Nanobody mutations against a DUF3227 domain-containing protein

The target is a DUF3227 domain-containing protein from Candidatus Bathyarchaeota archaeon.

Target sequence: MTETEELFNNILIEAIDEGLLILSESGREVVYFHLHNFYGLKKEDIPKNLVTFLNCIRKIFGSGAFVIEKSIIRTLYKKIGLEFSEKEEYDFIKCLDALKEHFRKGL

Starting nanobody, with residues numbered sequentially along the chain: QVQLVESGGGLVQPGGRLRLSCAASGFTVSSGLTQWYRQSPGTERELVAAIAGRGGNTDYGDSVKGRFTISRDNAKTTVYLEMNSLKPEDTATYYCSAFGKRGVYWGRGTQVTVSS

Structure prediction before any mutation:
């Protein structure tokens, strides 16, 4: 893993941590508890296991999972200095991949 | 203990309006996520609208965008769903939902029926 990828992954973890605060602090901790205990996924490993993370969120929230996903993406845009459009259709993984590529280019 | 009590459902004609209320106790609507879901018999619960405590951002299911509005009154610990341009396919039981220490909390629901 390159130094740039490590930095992006750390920013992504921060965005997940902050984006989950729409659930309150206690709600966020419940999500991390579910990830660890039912999916074997620690917070620090989420960037390498995004599909597992999404499966957990979608199991917990059903059709409402997109609200959590959108909060994380919005937070990540803010942290890397980009404007997030509330009108955009998005796929969580595709959006993250595009943001990671943008971040790698260093512009 | 979290309690969520929905009210405001009823029978309305197509094109009509309704306002649903979700009175919350044991849950801080200004810090946590509050959502409206709906369910028709034989279907899964579908997200209708959500309002984040932090930041106050709102989100809507595709089928209700532009017709429904979620809002809250922090002083009354109440979340609202304004429903306009109602259609027969909006007929469902509407549930208020919050996420807390023990996972997802649900109210008992309020029936909305849109029929001629």
């Amino acid at each position: 893993m390159t130094e740039t990828e490590e930095l992006f992954n750390n920013i992504l973890i921060e965005a997940i941590d902050e984006g989950l605060l729409i659930l309150s602090e206690s709600g966020r901790e419940v999500v991390y508890f579910h990830l660890h205990n039912f999916y074997g996924l620690k917070k620090e490993d989420i960037p390498k296991n995004l599909v597992t993370f999404l499966n957990c969120i979608r199991k917990i929230f059903g059709s409402g999972a997109f609200v959590i996903e959108k909060s994380i993406i919005r937070t990540l845009y803010k942290k890397i200095g980009l404007e997030f459009s509330e009108k955009e259709e998005y796929d969580f993984i595709k959006c993250l991949d595009a943001l990671k590529e943008h971040f790698r280019k260093g512009l | 203990q979290v309690q969520l009590v929905e009210s405001g459902g009823g029978l309305v004609q197509p094109g009509g309006r309704l306002r649903l209320s979700c009175a919350a106790s044991g849950f801080t609507v200004s810090s946590g996520l509050t959502q409206w879901y709906r369910q028709s018999p034989g279907t899964e619960r579908e997200l209708v609208a959500a309002i984040a405590g932090r930041g106050g951002n709102t989100d809507y299911g595709d089928s209700v965008k532009g017709r429904f509005t979620i809002s809250r009154d922090n002083a009354k610990t109440t979340v609202y769903l304004e429903m306009n341009s109602l259609k027969p396919e909006d007929t469902a039981t509407y549930y208020c939902s919050a996420f807390g220490k023990r996972g997802v909390y649900w109210g008992r629901g309020t029936q909305v029926t849109v029929s001629s």

Every structure and every outcome described here comes from a prediction model's view of the interface, not from a laboratory measurement.

The first candidate carries D59W in CDR2, measured against the starting design, and the mutation is predicted to be strongly damaging. In the starting design, the binder's Asp59 rests against the target's Phe66 and Val67 and forms a salt bridge with the target's Lys70, although the target's Glu86, of like charge, is also close. With Trp59 the model finds no placement it trusts, so no new contacts can be read. A likely reason is that tryptophan is uncharged and cannot replace the salt bridge. Asp59 stays.

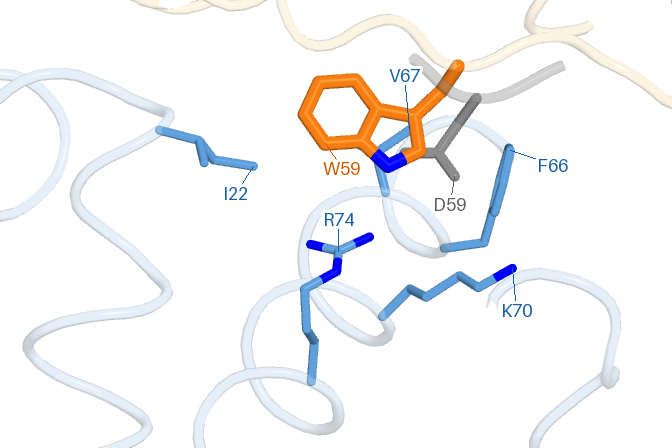
D59W in close-up, with the old side chain in gray, the new one in orange and the target's residues, including Phe66, Val67 and Lys70, in blue. Only one of the repeated predictions is pictured each time, with dashes for its possible hydrogen bonds; a bond that most other predictions lack is treated as absent in the text.

G100K changes a CDR3 glycine, and predicted affinity falls sharply. The binder's Gly100 makes only a light contact with the target's Val30, and the model cannot settle on a reliable position for the complex once Lys100 is there. Lysine is far larger than glycine, so the spot may simply lack room for it. The starting design remains the best design so far.

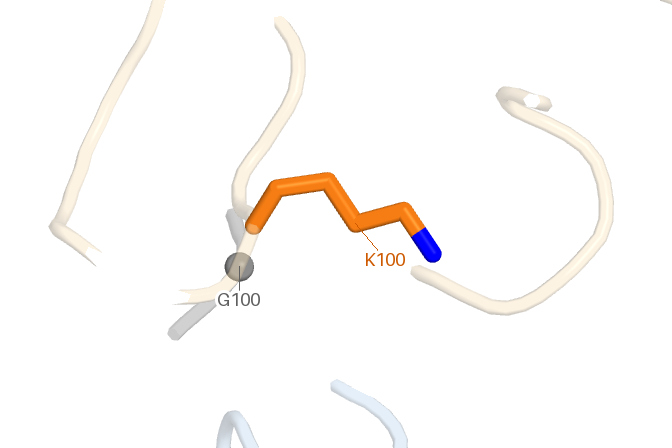
Close-up of G100K, where no target residue is close enough to be drawn.

The next candidate, A50K, comes out far behind the best design so far in the prediction. Ala50, in the binder's CDR2, is a small residue sitting against the target's Val67. Lys50 leaves the model without a dependable arrangement, so its contacts are unknown. The probable problem is a long, charged side chain introduced where a small nonpolar one had met a nonpolar valine. Alanine is kept.

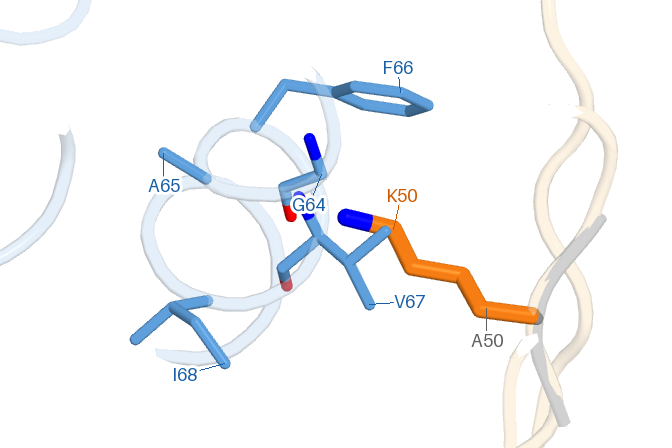
Close-up of A50K, with the variant laid onto the earlier design's pose and target residues including Phe66, Val67 and Ile68 drawn.

G100D returns to the CDR3 glycine with a shorter, negatively charged side chain, and it is expected to reduce affinity, by a plain margin rather than a drastic one. The listed contact hardly changes: Asp100, like Gly100 before it, only grazes the target's Val30. The contacts therefore do not explain the loss, though the added bulk may contribute. The mutation is not carried forward.

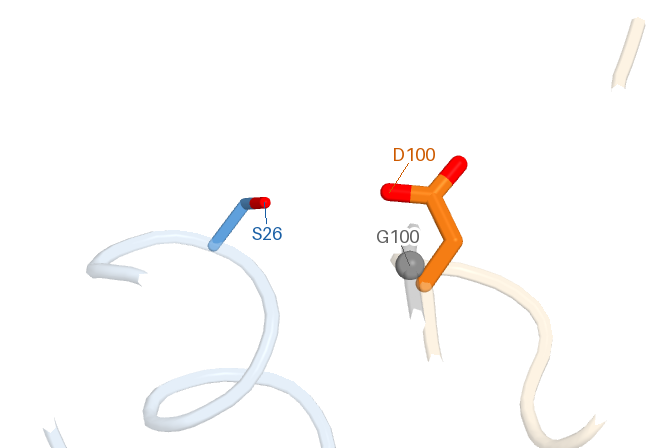
Close-up of G100D, with the target's Ser26 drawn.

R54L, in CDR2, is predicted to be tolerated, with affinity about the same as that of the best design so far. The binder's Arg54 lies against the target's Leu21, whereas Leu54 has no lasting contact with the target. Two contacts elsewhere also disappear from the model: the binder's Leu33 with the target's Val67, and the binder's Lys101 with the target's Ser26. Since the outcome hardly moves, the Arg54 contact probably contributes little. With no gain to justify a change, arginine stays.

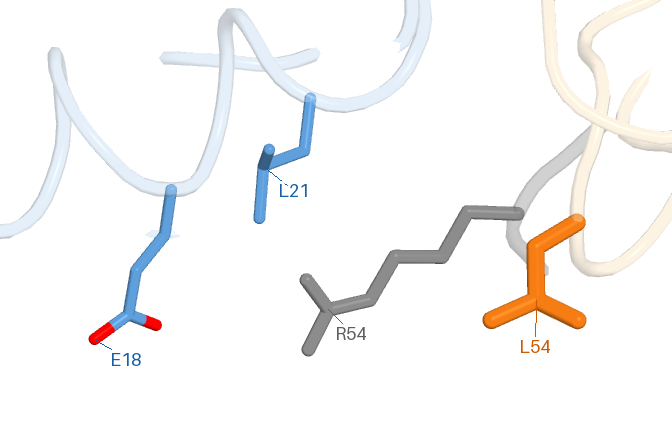
Close-up of R54L, with the target's Glu18 and Leu21 drawn.

The candidate with N57G, also in CDR2, is level with the best design so far in the prediction. Asn57 on the binder touches the target's Arg74 only lightly, and Gly57, which has no side chain to offer, does not hold even that. The binder's Arg54 loses its contact with the target's Leu21, and Lys101 loses its contact with Ser26. A side chain that did so little was probably not contributing much. Asn57 is retained.

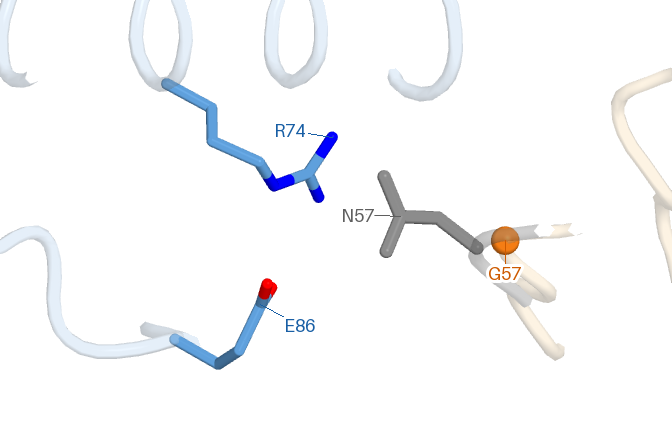
Close-up of N57G, with the target's Arg74 and Glu86 drawn.

F99Y, in CDR3, is predicted to be damaging, though not severely. The binder's Phe99 is surrounded by the target's Leu23, Gly27, Val30, Val31, Ile60 and Phe61, and Tyr99 touches the same six residues. The one listed loss is elsewhere, between the binder's Asp59 and the target's Val67. Tyrosine differs from phenylalanine by a polar hydroxyl, which is likely to be unwelcome among so many nonpolar neighbors. Phe99 stays in place.

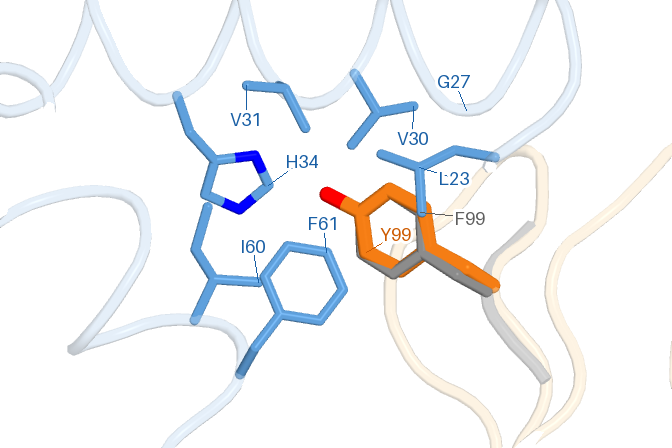
Close-up of F99Y, with target residues including Leu23, Val30, Val31, Ile60 and Phe61 drawn.

With N57F the small polar residue in CDR2 becomes a large aromatic one, and predicted affinity neither rises nor falls appreciably. Phe57 does gain a fuller contact with the target's Arg74, which Asn57 only brushed. Meanwhile the binder's Leu33 loses Val67, and its Asp59 loses Phe66, while the target's Glu86 is no longer close to Asp59. The new contact may be offset by these losses. The best design so far is unchanged.

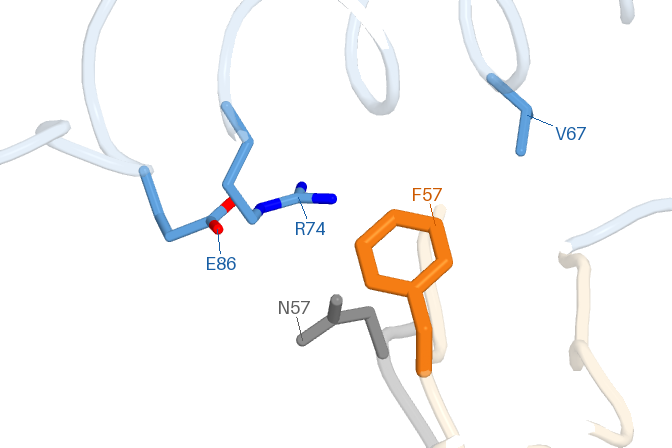
Close-up of N57F, with the target's Val67, Arg74 and Glu86 drawn.

D59P puts a proline at the CDR2 position that pairs with the target's Lys70, and the prediction places it far behind the best design so far. Asp59 supplies both that salt bridge and contact with the target's Phe66 and Val67. For Pro59 the model offers no trustworthy placement. Proline, like tryptophan at this position, has no charge with which to answer Lys70, and that shared lack is a reasonable explanation for both results. Aspartate is kept.

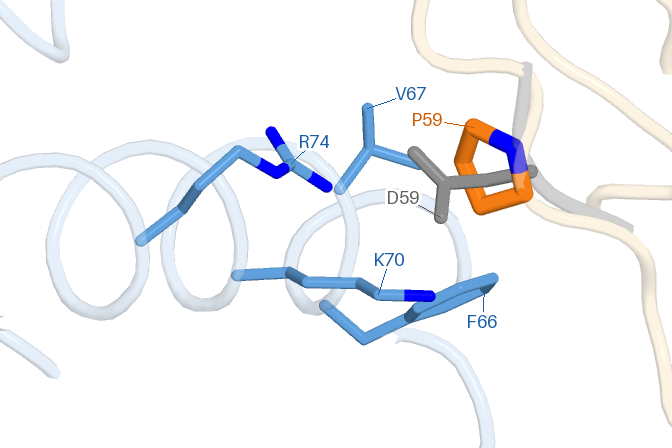
Close-up of D59P, with the variant laid onto the earlier design's pose and the target's Phe66, Val67, Lys70 and Arg74 drawn.

F99S is expected to reduce affinity greatly. It replaces the large aromatic ring of CDR3, which meets the target's Leu23, Gly27, Val30, Val31, Ile60 and Phe61, with a small polar side chain. The model no longer gives a position it can stand behind. Serine is probably too small to fill the space and too polar for these surroundings. Phe99 remains in the best design so far.

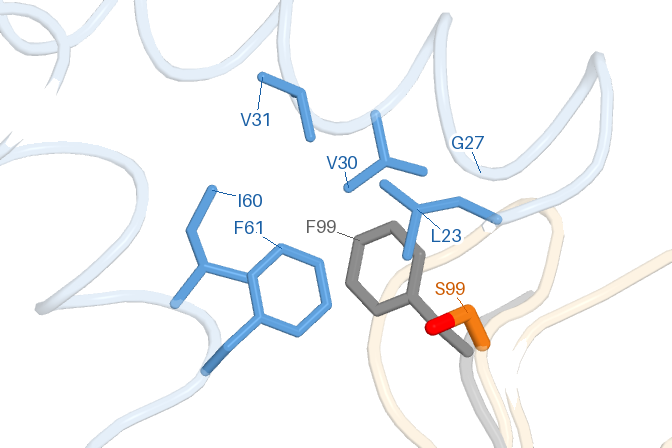
Close-up of F99S, with target residues including Leu23, Val30, Val31, Ile60 and Phe61 drawn.

G103Y, further along CDR3, is predicted to be highly damaging. The binder's Gly103 makes a slight contact with the target's Val30, and with Tyr103 the predicted arrangement becomes unreliable. Tyrosine is much bulkier than glycine, so crowding is a plausible cause, though the model gives no contacts that could confirm it. Glycine stays.

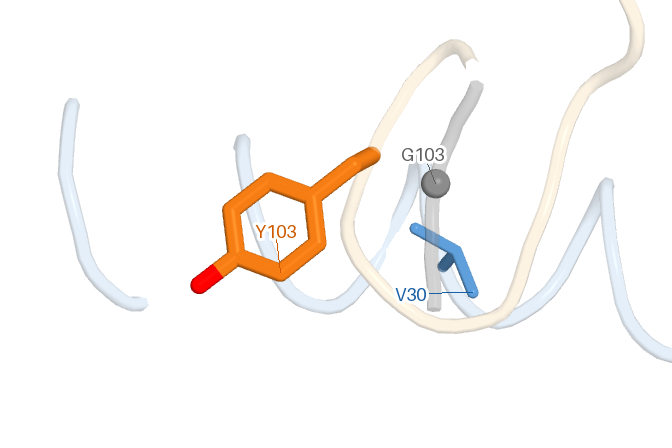
Close-up of G103Y, with the target's Val30 drawn.

Q35F, in CDR1, is predicted to be advantageous. The binder's Gln35 has only light contacts with the target's Phe61, Gly64 and Val67, while Phe35 settles firmly against Phe61. Exchanging a polar side chain for an aromatic one beside a target phenylalanine likely makes better use of a nonpolar surface. Q35F is carried forward, and the best design so far now has Phe35.

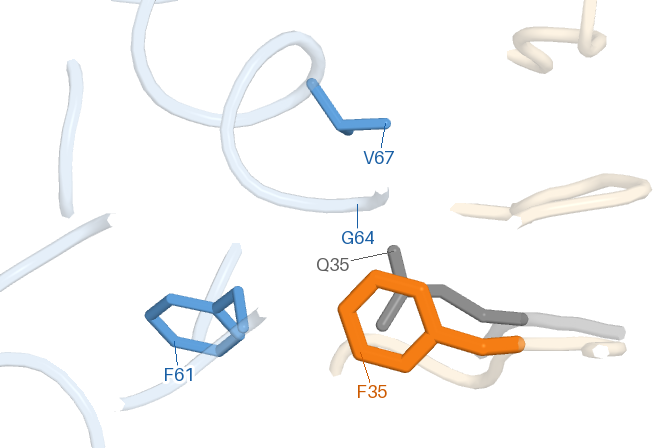
Close-up of Q35F, with the target's Phe61, Gly64 and Val67 drawn.

On that Phe35 background, the next candidate adds F99M in CDR3, and predicted affinity increases. Met99 keeps the contacts with the target's Gly27, Val30, Val31 and Phe61 but gives up those that Phe99 made with Leu23 and Ile60. A shorter contact list does not account for a gain. What can be said is that methionine is still sizeable and nonpolar, which suits this neighborhood. F99M is adopted, so the best design so far contains Q35F + F99M.

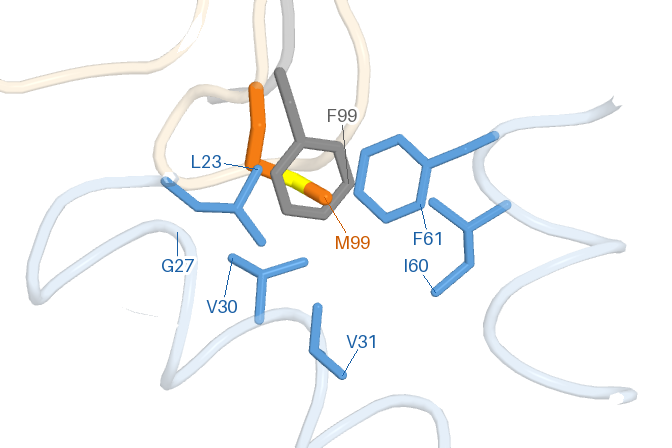
Close-up of F99M, with target residues including Leu23, Val30, Val31, Ile60 and Phe61 drawn.

A52L, in CDR2, falls far behind the best design so far in the prediction. Both the binder's original Ala52 and the new Leu52 rest on the target's Ile22, so the local contact survives. The only listed loss is between the binder's Lys101 and the target's Ser26, which seems too little to explain so large a drop. Leucine's extra size may be difficult to accommodate here, even though its nonpolar character matches Ile22. Alanine is retained.

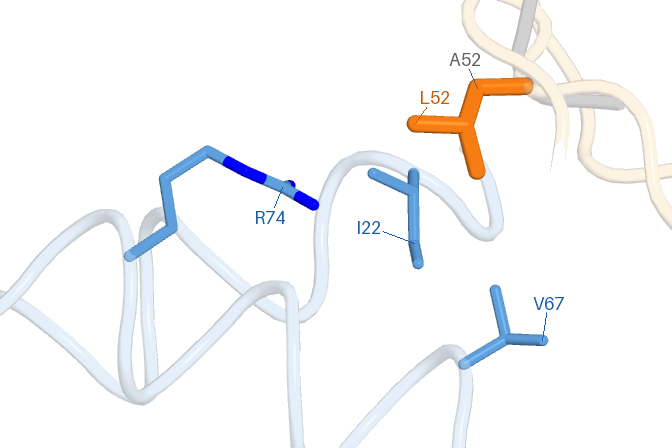
Close-up of A52L, with the target's Ile22, Val67 and Arg74 drawn.

M99I exchanges one nonpolar CDR3 side chain for another and is predicted to be tolerated, with no clear change in affinity. Compared with Met99, Ile99 gains contact with the target's Leu23 and loses Val31, while keeping Gly27, Val30 and Phe61. Elsewhere, a hydrogen bond appears between the backbones of the binder's Ser31 and the target's Ser24, and the binder's Lys101 loses its contact with Ser26. The similar size and polarity of the two side chains fit the near-equal outcome. Met99 stays.

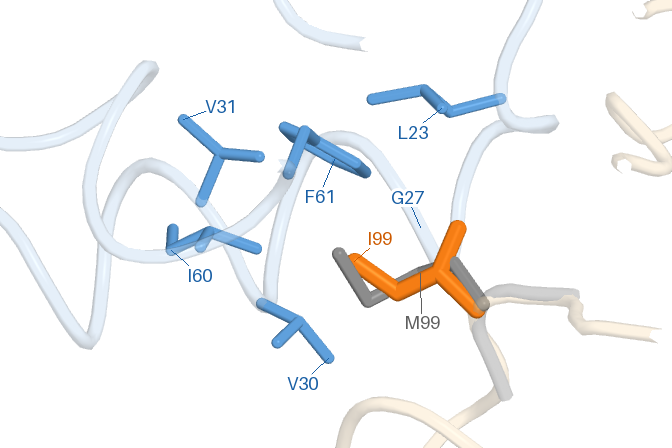
Close-up of M99I, with target residues including Leu23, Val30, Val31, Ile60 and Phe61 drawn.

G100I places a branched, nonpolar side chain at the CDR3 glycine, and the mutation is predicted to be severely damaging. Gly100 makes only its light contact with the target's Val30, and Ile100 leaves the model without a credible placement. Isoleucine is uncharged, so charge alone cannot explain the poor results at this position. What lysine, aspartate and isoleucine share is that all are larger than glycine. The glycine is kept.

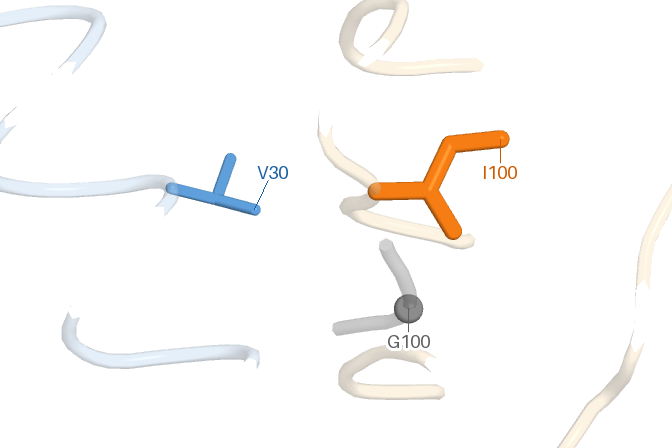
Close-up of G100I, with the target's Val30 drawn.

The overall best design is therefore the starting nanobody with Q35F + F99M, and its predicted affinity is far above that of the start.

Final nanobody: QVQLVESGGGLVQPGGRLRLSCAASGFTVSSGLTFWYRQSPGTERELVAAIAGRGGNTDYGDSVKGRFTISRDNAKTTVYLEMNSLKPEDTATYYCSAMGKRGVYWGRGTQVTVSS

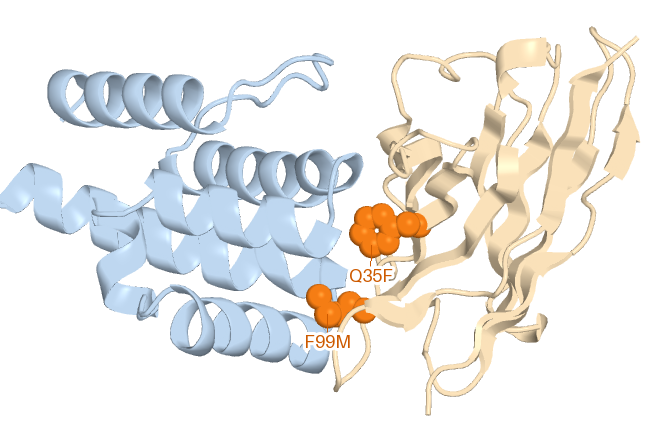
The whole final complex, with the target in pale blue, the binder in pale orange and the side chains that differ from the start shown as orange spheres.

What this target wants, as far as the predictions show, is a nonpolar center with one well-placed negative charge beside it. At position 99, facing the target's Val30 and Phe61, they favor a sizeable nonpolar side chain. Methionine came out ahead of phenylalanine with Phe35 already present, so its effect without Phe35 is unknown. Isoleucine was about equal to methionine, while tyrosine and especially serine fared worse than phenylalanine. At position 35, phenylalanine against the target's Phe61 is favored over glutamine.

Position 59 calls for aspartate, which pairs with the target's Lys70; neither uncharged replacement was accepted. Positions 50 and 52 are best left as alanine, since lysine at the first and leucine at the second were both strongly disfavored. Glycine is preferred at 100 and 103, where every larger residue tried did worse. Positions 54 and 57 look more forgiving, but none of their mutations brought a gain.

Leu33, Tyr37 and Leu47 also support the final modelled interface. Leu33 and Leu47 make backbone hydrogen bonds to the target's Ile22 and Ser63, and the side chain of Tyr37 bonds to the backbone of Phe61. None of the three was varied, so their importance is inferred from contacts alone. The predictions advise against adding bulk at the small CDR2 and CDR3 positions, putting polar groups at position 99, or giving up the charge at 59.